# Substitutions in an antibody Fv against a DUF5082 protein

The target was a DUF5082 domain-containing protein from an Erysipelotrichaceae bacterium, or possibly a single domain of it.

Target sequence: MSDIFKDLEDVVSDVVKDVEKNLNKLGEKIDKESKKLDIKSQIGNHERKIRQNYTKLGKAYYNNLENNESMTQVDIIVDSIKANLKVVELLKKQLDDLD

The site was mostly helical. One stretch carried target H46, K49, Q52, N53 and K56. A loop from S70 to Q73 led into another, running from V74 to V87, where acidic D75 and D79 lay among small, polar and hydrophobic residues.

Starting Fv: VH: QVQLQESGPGLVKPSETLSLTCTVSGGSISDYFWTWIRQPPGKGLEWIGYIDFSGFTRYNPSLKSRVTISVDTSKSQFSLKLSSVTAADTAVYYCATLGFVGDTDVYGMDVWGHGTTVTVSS VL: DIQMTQSPSSVSASVGDRVTITCRASQGINKSLAWYQQKPGKAPKLLIYAASSLQSGVPSRFSGSGSGTDFTLTISSLQPEDFATYYCQQLSSSLLTFGQGTKVEIK

Predicted starting complex, target first:
Amino acid sequence: MSDIFKDLEDVVSDVVKDVEKNLNKLGEKIDKESKKLDIKSQIGNHERKIRQNYTKLGKAYYNNLENNESMTQVDIIVDSIKANLKVVELLKKQLDDLD
Amino acid sequence: QVQLQESGPGLVKPSETLSLTCTVSGGSISDYFWTWIRQPPGKGLEWIGYIDFSGFTRYNPSLKSRVTISVDTSKSQFSLKLSSVTAADTAVYYCATLGFVGDTDVYGMDVWGHGTTVTVSS
Amino acid sequence: DIQMTQSPSSVSASVGDRVTITCRASQGINKSLAWYQQKPGKAPKLLIYAASSLQSGVPSRFSGSGSGTDFTLTISSLQPEDFATYYCQQLSSSLLTFGQGTKVEIK
Repeated sequence: MSDIFKDLEDVVSDVVKDVEKNLNKLGEKIDKESKKLDIKSQIGNHERKIRQNYTKLGKAYYNNLENNESMTQVDIIVDSIKANLKVVELLKKQLDDLD
Repeated sequence: QVQLQESGPGLVKPSETLSLTCTVSGGSISDYFWTWIRQPPGKGLEWIGYIDFSGFTRYNPSLKSRVTISVDTSKSQFSLKLSSVTAADTAVYYCATLGFVGDTDVYGMDVWGHGTTVTVSS
Repeated sequence: DIQMTQSPSSVSASVGDRVTITCRASQGINKSLAWYQQKPGKAPKLLIYAASSLQSGVPSRFSGSGSGTDFTLTISSLQPEDFATYYCQQLSSSLLTFGQGTKVEIK
């Protein structure tokens, strides 16, 4: 039963297609290299969010150990990391396809 | 300035599927986690579930067996389906964003739709 | 599951009164708590996030405090537009549980 993974792939693919639609409105007047740069910028934004979420988990763990604070929002942070990793994977494929 | 608008049938027969759509304007569907909340007449708020921009869902355990949330990015919409409804599912249904501080911290539901009333009646 | 318990269930108050509403979490949630105001026939409105931070456009007579399990919403001088139902919500886990609500009504 891979329907859940297929559904996730379809949704992330739809997000990437929406980005492509907006790029095509600009890109009909912009060369291929400008389109590549915009995709790379989007990858960078998602990778920044991944790093920020990793940092939040690390701080949550540190404060749990040193200050007896509850670790909060862990499952939401992990969901965000997964979502950003999947989008980065699909954007990198899109970038490779332009070569 | 994200704006949300619920739509769907106001009357649903028992045992059928309740189906609602939330239309998103003024923002990208890829920027947020999207939530459904309901409120039975004279009662409190009940979280139903959320969907993130990758399509991953989490549901209230009390509803999980009957609920599906999905997203259609080409239409800037996300939807709620609740199967096998009874009179207990009569409520005002809201869609809302799940807000983030600094891209990482979830702080609350900061943008809400106006709500749509769904009555389950035979 | 994190359960959120509000008290009181309702309060009768006059304009100008100081109103205090409490919310208790069944386990520690740090400051991952939001407060909402809901007027009849309207969607809820976010007032306070992160237990004590005021949402943009919310009057300064509203304040929030607390950390861990015990939280308070205070209206320093009740105004006619503040008669509404107030909800707390935990955001420490993905289940996003609301409290049962506190109705503030005219005495």

Binder residues are labelled VH or VL and numbered sequentially along each chain. All structures and binding effects described here were computed, and none was measured. Each candidate was made from, and compared with, the best design so far, called the template.

## VH Y50W and VL S92N

The first candidate enlarged VH Y50 in CDR-H2 to tryptophan and replaced VL S92 in CDR-L3 with asparagine. The starting Fv had no reliable placement on the target, so neither residue had assignable contacts. With these substitutions, predicted affinity fell. The candidate could not be placed either, leaving the decline unexplained, and the template stayed unchanged.

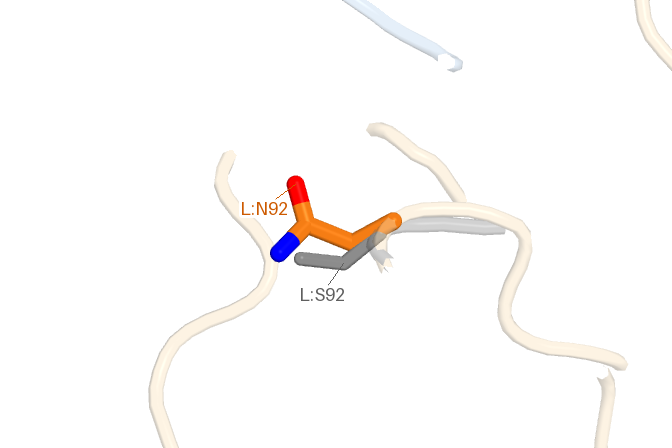
VL S92N, with the old binder overlaid on the new pose and no target residue near enough to draw; close-ups show old side chains in gray, new ones in orange and target residues in blue. Throughout, dashed lines are the polar contacts of just the one model drawn; only those that persist from model to model count as bonds in the text.

## VH Y50G and VL I29P

Next, VH Y50 became glycine and VL I29 in CDR-L1 became proline, again without known contacts to start from. With both in place, the binder was predicted to underperform the template. No trustworthy pose emerged. Glycine loosens a backbone and proline constrains it, so either might have disturbed its loop.

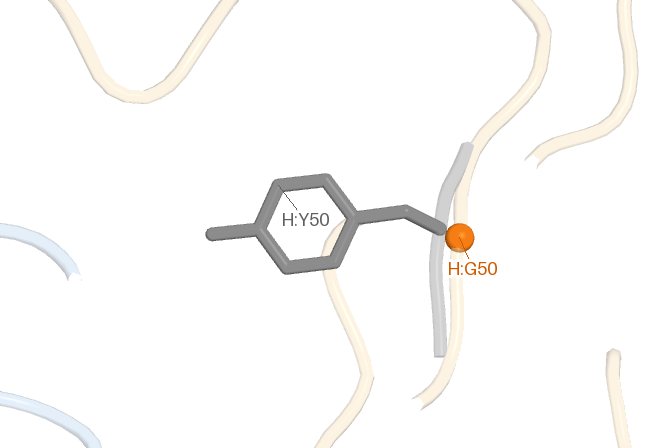
VH Y50G, with the old binder overlaid on the new pose and no target residue near enough to draw.

## VH F56E

VH F56 in CDR-H2, whose partners were likewise undefined, exchanged its aromatic ring for an acidic glutamate. In this variant, the modelled interaction with the target was roughly preserved. The binding geometry remained uncertain, so the tie revealed little about the position, and phenylalanine was retained.

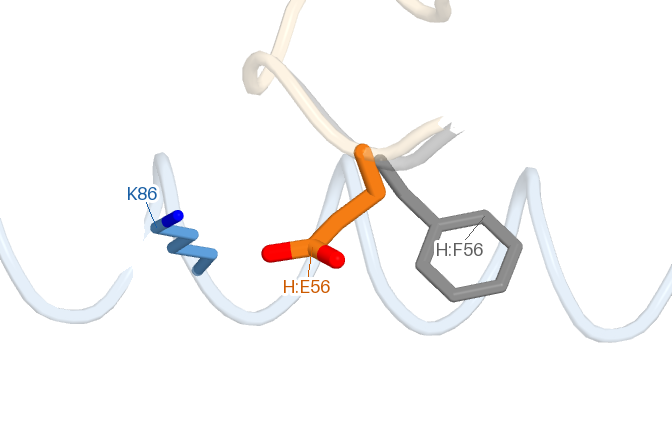
VH F56E near target K86, with the old binder overlaid on the new pose.

## VH D52Y and VL S94R

Still on the unplaced starting Fv, VH D52 in CDR-H2 became tyrosine and VL S94 in CDR-L3 became arginine. The predicted consequence was greatly strengthened binding, and this candidate became the template.

The Fv now adopted a credible pose. VH Y52 lay against target A83, N84 and V87 and hydrogen-bonded to N84. VL R94 formed salt bridges with target D75 and D79, also meeting D75 through packing and a backbone hydrogen bond. Removing a negative charge and adding a positive one probably suited this acidic helix, while the ring could cover its nonpolar patch. Neither substitution was tested alone, so the credit belonged to the pair.

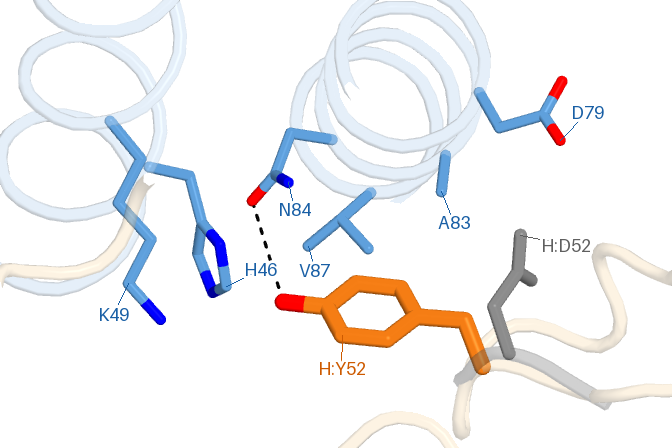
VH D52Y among target H46, K49, D79, A83, N84 and V87.

## VH Y50W

In the new template, VH Y50 rested against target D79 and hydrogen-bonded to it. Tryptophan was now introduced alone. As a result, predicted affinity was lost, and tyrosine stayed.

VH W50 contacted target I76 instead. Elsewhere, VH F33 lost its packing with target A83, VH Y52 its packing with V87, and VH T104 its backbone hydrogen bond to K56. The bulkier ring, lacking tyrosine's hydroxyl, apparently gave up the D79 bond and shifted the surrounding interface.

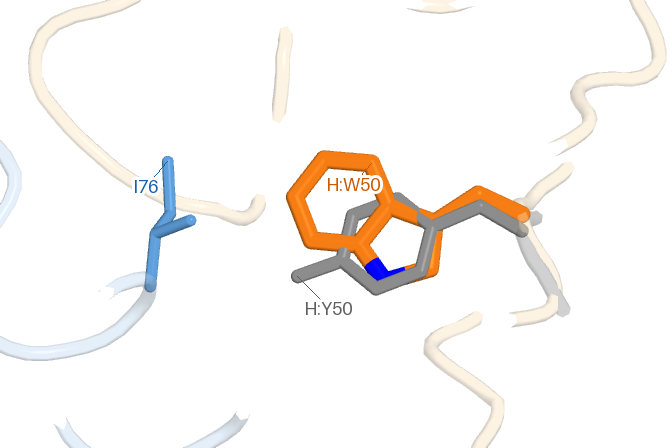
VH Y50W beside target I76, with the old binder overlaid on the new pose.

## VH F33P

VH F33 in CDR-H1, which sat against target S80 and A83, was changed to proline. Through this substitution, computed affinity fell sharply, and the candidate was dropped. It had no dependable pose. Small target side chains let a flat ring approach a helix closely, and proline probably removed that fit while restricting the binder's backbone.

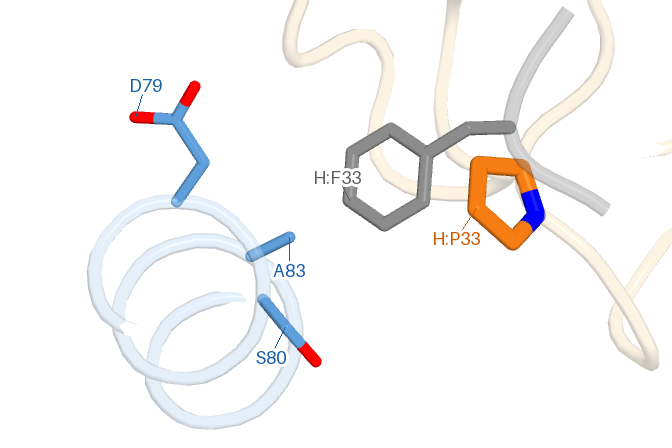
VH F33P beside target D79, S80 and A83.

## VH F33Y and VL G28L

This candidate added a hydroxyl to VH F33, the ring against target S80 and A83, and put leucine at VL G28 in CDR-L1, which only grazed target S70. With both in place, the binder was expected to fall far short of the template. Its placement became uncertain, and this comparison alone could not separate the two effects. Neither was kept.

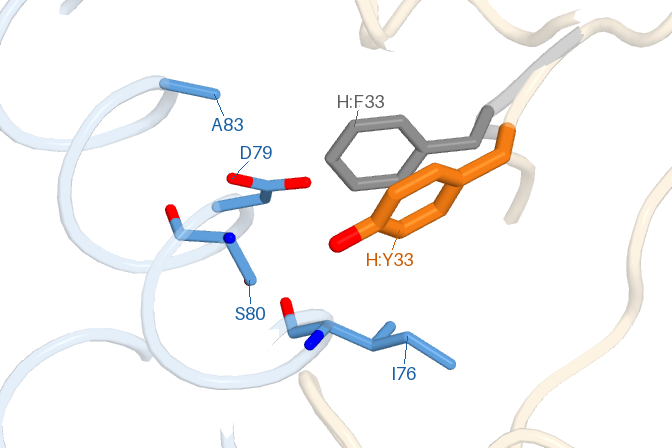
VH F33Y overlaid on the template's pose, with target I76, D79, S80 and A83.

## VH R58N and VH T104I

VH R58 in CDR-H2 packed and formed a salt bridge with target D79, though it lay near the like-charged K82. VH T104 in CDR-H3 touched target Q52 and N53 and made a backbone hydrogen bond to K56. In the variant carrying asparagine and isoleucine, respectively, the predicted interaction was weakened, and the template stood.

VH N58 hydrogen-bonded to target D79, while VH I104 kept threonine's contacts and added packing against K56. Losing the salt bridge may have outweighed any relief from repulsion, although a cost from isoleucine in polar surroundings could not be excluded.

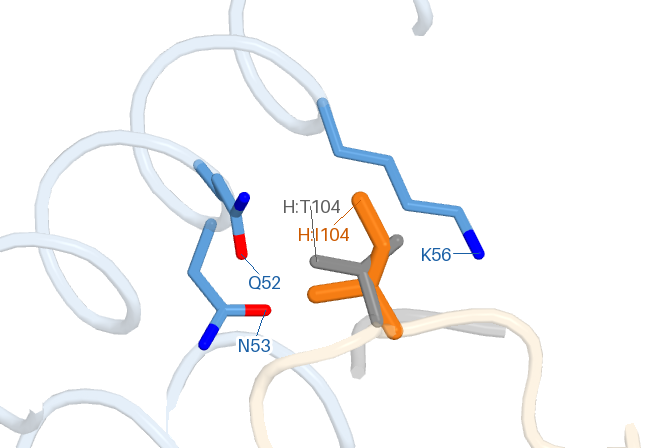
VH T104I beside target Q52, N53 and K56.

## VH F33R and VH S54G

Arginine replaced VH F33 over target S80 and A83, and glycine replaced VH S54 in CDR-H2, which brushed A83 and V87. The modelled consequence was much weaker binding, so both were discarded. No convincing pose remained. A flexible, charged side chain was plausibly a poor replacement for the ring, though glycine may have contributed.

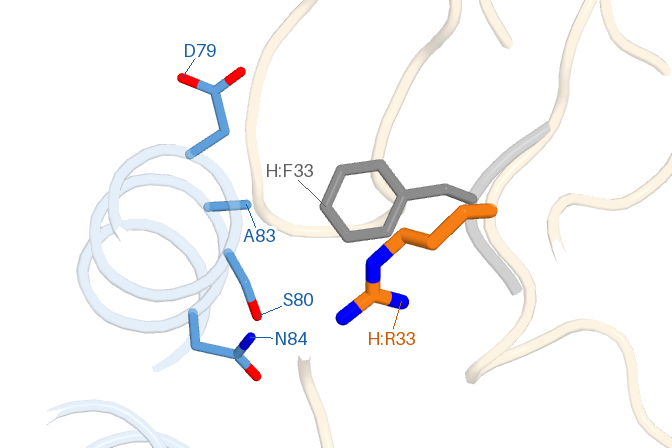
VH F33R overlaid on the template's pose, with target D79, S80, A83 and N84.

## VH Y52W and VH D103H

VH Y52, which covered target A83, N84 and V87 and hydrogen-bonded to N84, became tryptophan. VH D103 in CDR-H3, which leaned on target K49, became histidine. As a result, much predicted affinity was lost, and the pair was set aside. The complex could no longer be modelled reliably. The larger ring may have fitted poorly, or removing an acid beside a lysine may have been costly.

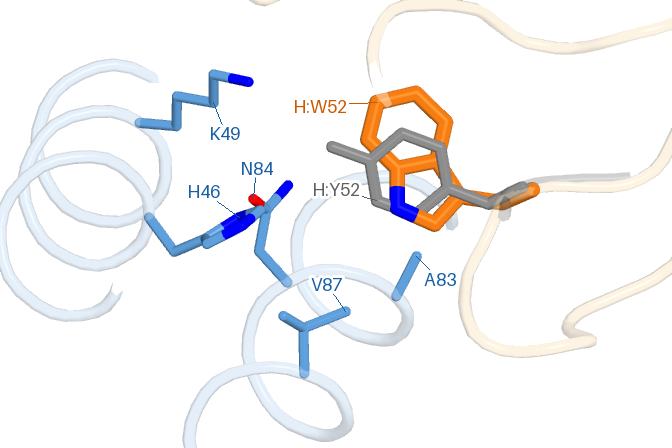
VH Y52W among target H46, K49, A83, N84 and V87.

## VH Y52V

The same tyrosine, bonded to target N84, was then shortened to valine. With this single change, expected affinity dropped steeply, and tyrosine was retained. The Fv again lacked a settled position. Valine has neither tyrosine's reach nor its hydroxyl, suggesting that hydrophobicity alone was insufficient here.

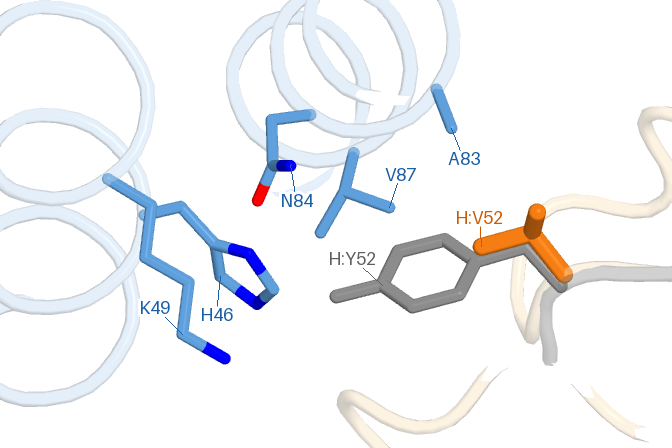
VH Y52V among target H46, K49, A83, N84 and V87.

## VH F53G and VL S92L

VH F53 in CDR-H2, in contact with target H46 and V87, became glycine. VL S92, which touched target T72 and shared a backbone-to-backbone hydrogen bond with Q73, became leucine. Carrying both, the binder was predicted to trail the template by a wide margin and was not kept. Its contacts could not be assigned. Deleting the ring probably removed useful packing, but leucine might also have crowded the target loop.

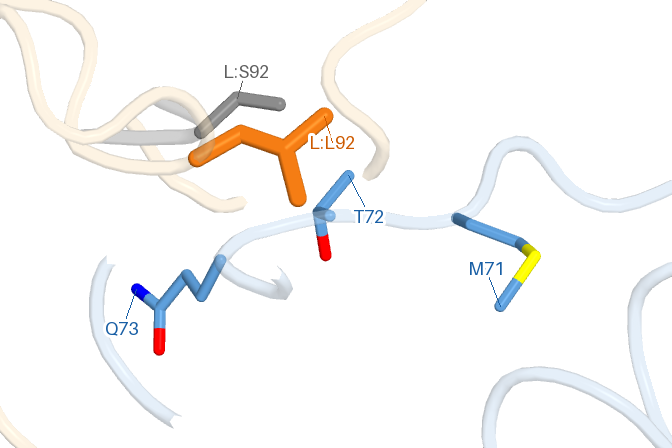
VL S92L overlaid on the template's pose, with target M71, T72 and Q73.

## VH F33Y

Tyrosine was next tried alone at VH F33, opposite target S80 and A83. In this variant, the computed interaction was greatly weakened, and phenylalanine stayed. No reliable pose survived, so the hydroxyl was enough to do the damage without VL G28L. Together with the proline and arginine candidates, this suggested a snug fit that preferred a wholly nonpolar ring.

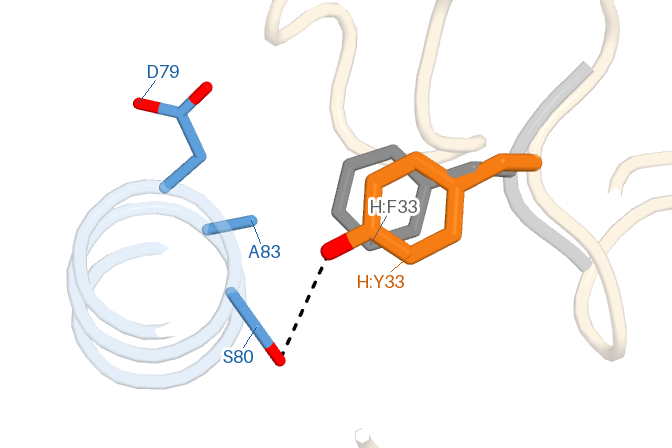
VH F33Y beside target D79, S80 and A83.

## VH V106T and VL L91Y

VH V106 in CDR-H3 and VL L91 in CDR-L3 each made a backbone hydrogen bond to target Q73. They became threonine and tyrosine, respectively. The predicted consequence was strengthened binding, and both entered the template.

VL Y91 kept its bond and added packing against target Q73, whereas VH T106 lost its bond and only skimmed K56 and Q73. Farther away, VH Y52 and the backbone of VH S30 gained hydrogen bonds to target K49, and VH F33 traded packing with A83 for D79. VH Y50 ceased packing against target D79, as did VH Y52 against V87. The gain may have reflected the new ring contact or this broader resettling, and neither substitution could be credited alone.

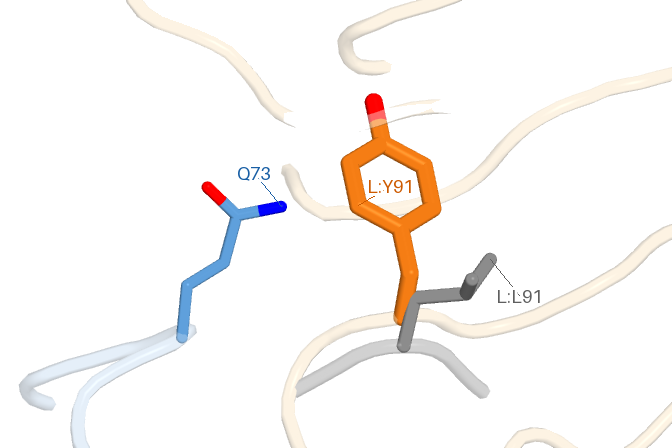
VL L91Y beside target Q73.

## VH F100S

VH F100 in CDR-H3, which lay against target Q52 and K56, was reduced to serine. As a result, a great deal of modelled affinity was lost, and the template was unchanged. The pose became unreliable. Glutamine and lysine offer nonpolar carbon chains beneath their polar tips, which serine was probably too small to cover.

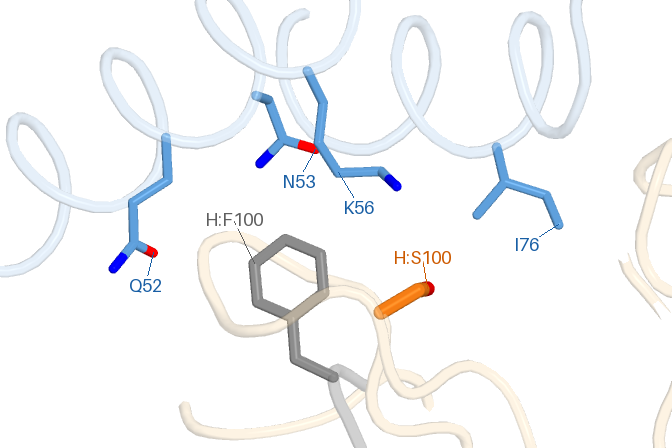
VH F100S overlaid on the template's pose, with target Q52, N53, K56 and I76.

## VL S92H

In this template, VL S92 hydrogen-bonded to target T72 and paired its backbone with that of Q73. When it was changed to histidine, predicted affinity rose, and the substitution was adopted.

VL H92 preserved both bonds and added packing against target T72, although VL S32 lost its own packing there. Histidine probably helped by offering more contact surface while remaining a hydrogen-bond partner. Asparagine and leucine had been tried here only alongside other substitutions and on earlier templates, so they were not clean comparisons.

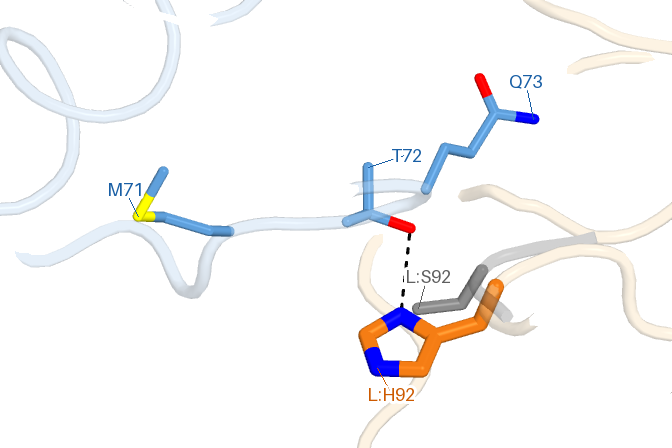
VL S92H beside target M71, T72 and Q73.

## The resulting Fv

The best design carried VH D52Y and V106T with VL L91Y, S92H and S94R. It was predicted to bind far better than the starting Fv, with moderate confidence in the modelled interface.

Final Fv: VH: QVQLQESGPGLVKPSETLSLTCTVSGGSISDYFWTWIRQPPGKGLEWIGYIYFSGFTRYNPSLKSRVTISVDTSKSQFSLKLSSVTAADTAVYYCATLGFVGDTDTYGMDVWGHGTTVTVSS VL: DIQMTQSPSSVSASVGDRVTITCRASQGINKSLAWYQQKPGKAPKLLIYAASSLQSGVPSRFSGSGSGTDFTLTISSLQPEDFATYYCQQYHSRLLTFGQGTKVEIK

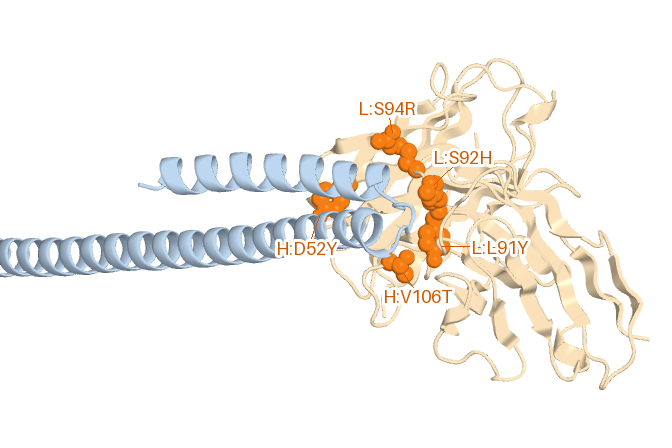
The whole final complex, with the target in pale blue, the binder in pale orange and side chains that differ from the start as orange spheres.

## What the predictions favored

At the target's acidic D75 and D79, the predictions favored positive charges and hydrogen-bond donors: VL R94, VH R58 and VH Y50. The evidence for both arginines came from paired substitutions.

Along the helices, they favored aromatic rings of particular shapes. VH F33 covered target D79 and S80, VH F53 met H46 and V87, and VH F100 met Q52. VH Y52 combined packing with hydrogen bonds to target K49 and N84. VH Y107, never varied, linked both helical stretches through target N53 and S80.

At the target loop, they favored polar rings that added packing while preserving backbone hydrogen bonds, with VL H92 against T72 and VL Y91, introduced alongside VH T106, against Q73.

The changes to avoid, by these predictions, were proline or even an added hydroxyl at VH F33, shrinking VH Y52 or F100, and tryptophan at VH Y50. Paired substitutions also cast doubt on VH F33R, Y52W, F53G and R58N. Overall, the modelled target preferred closely fitted rings on its helices, arginines at its acids and hydrogen-bond partners along its loop.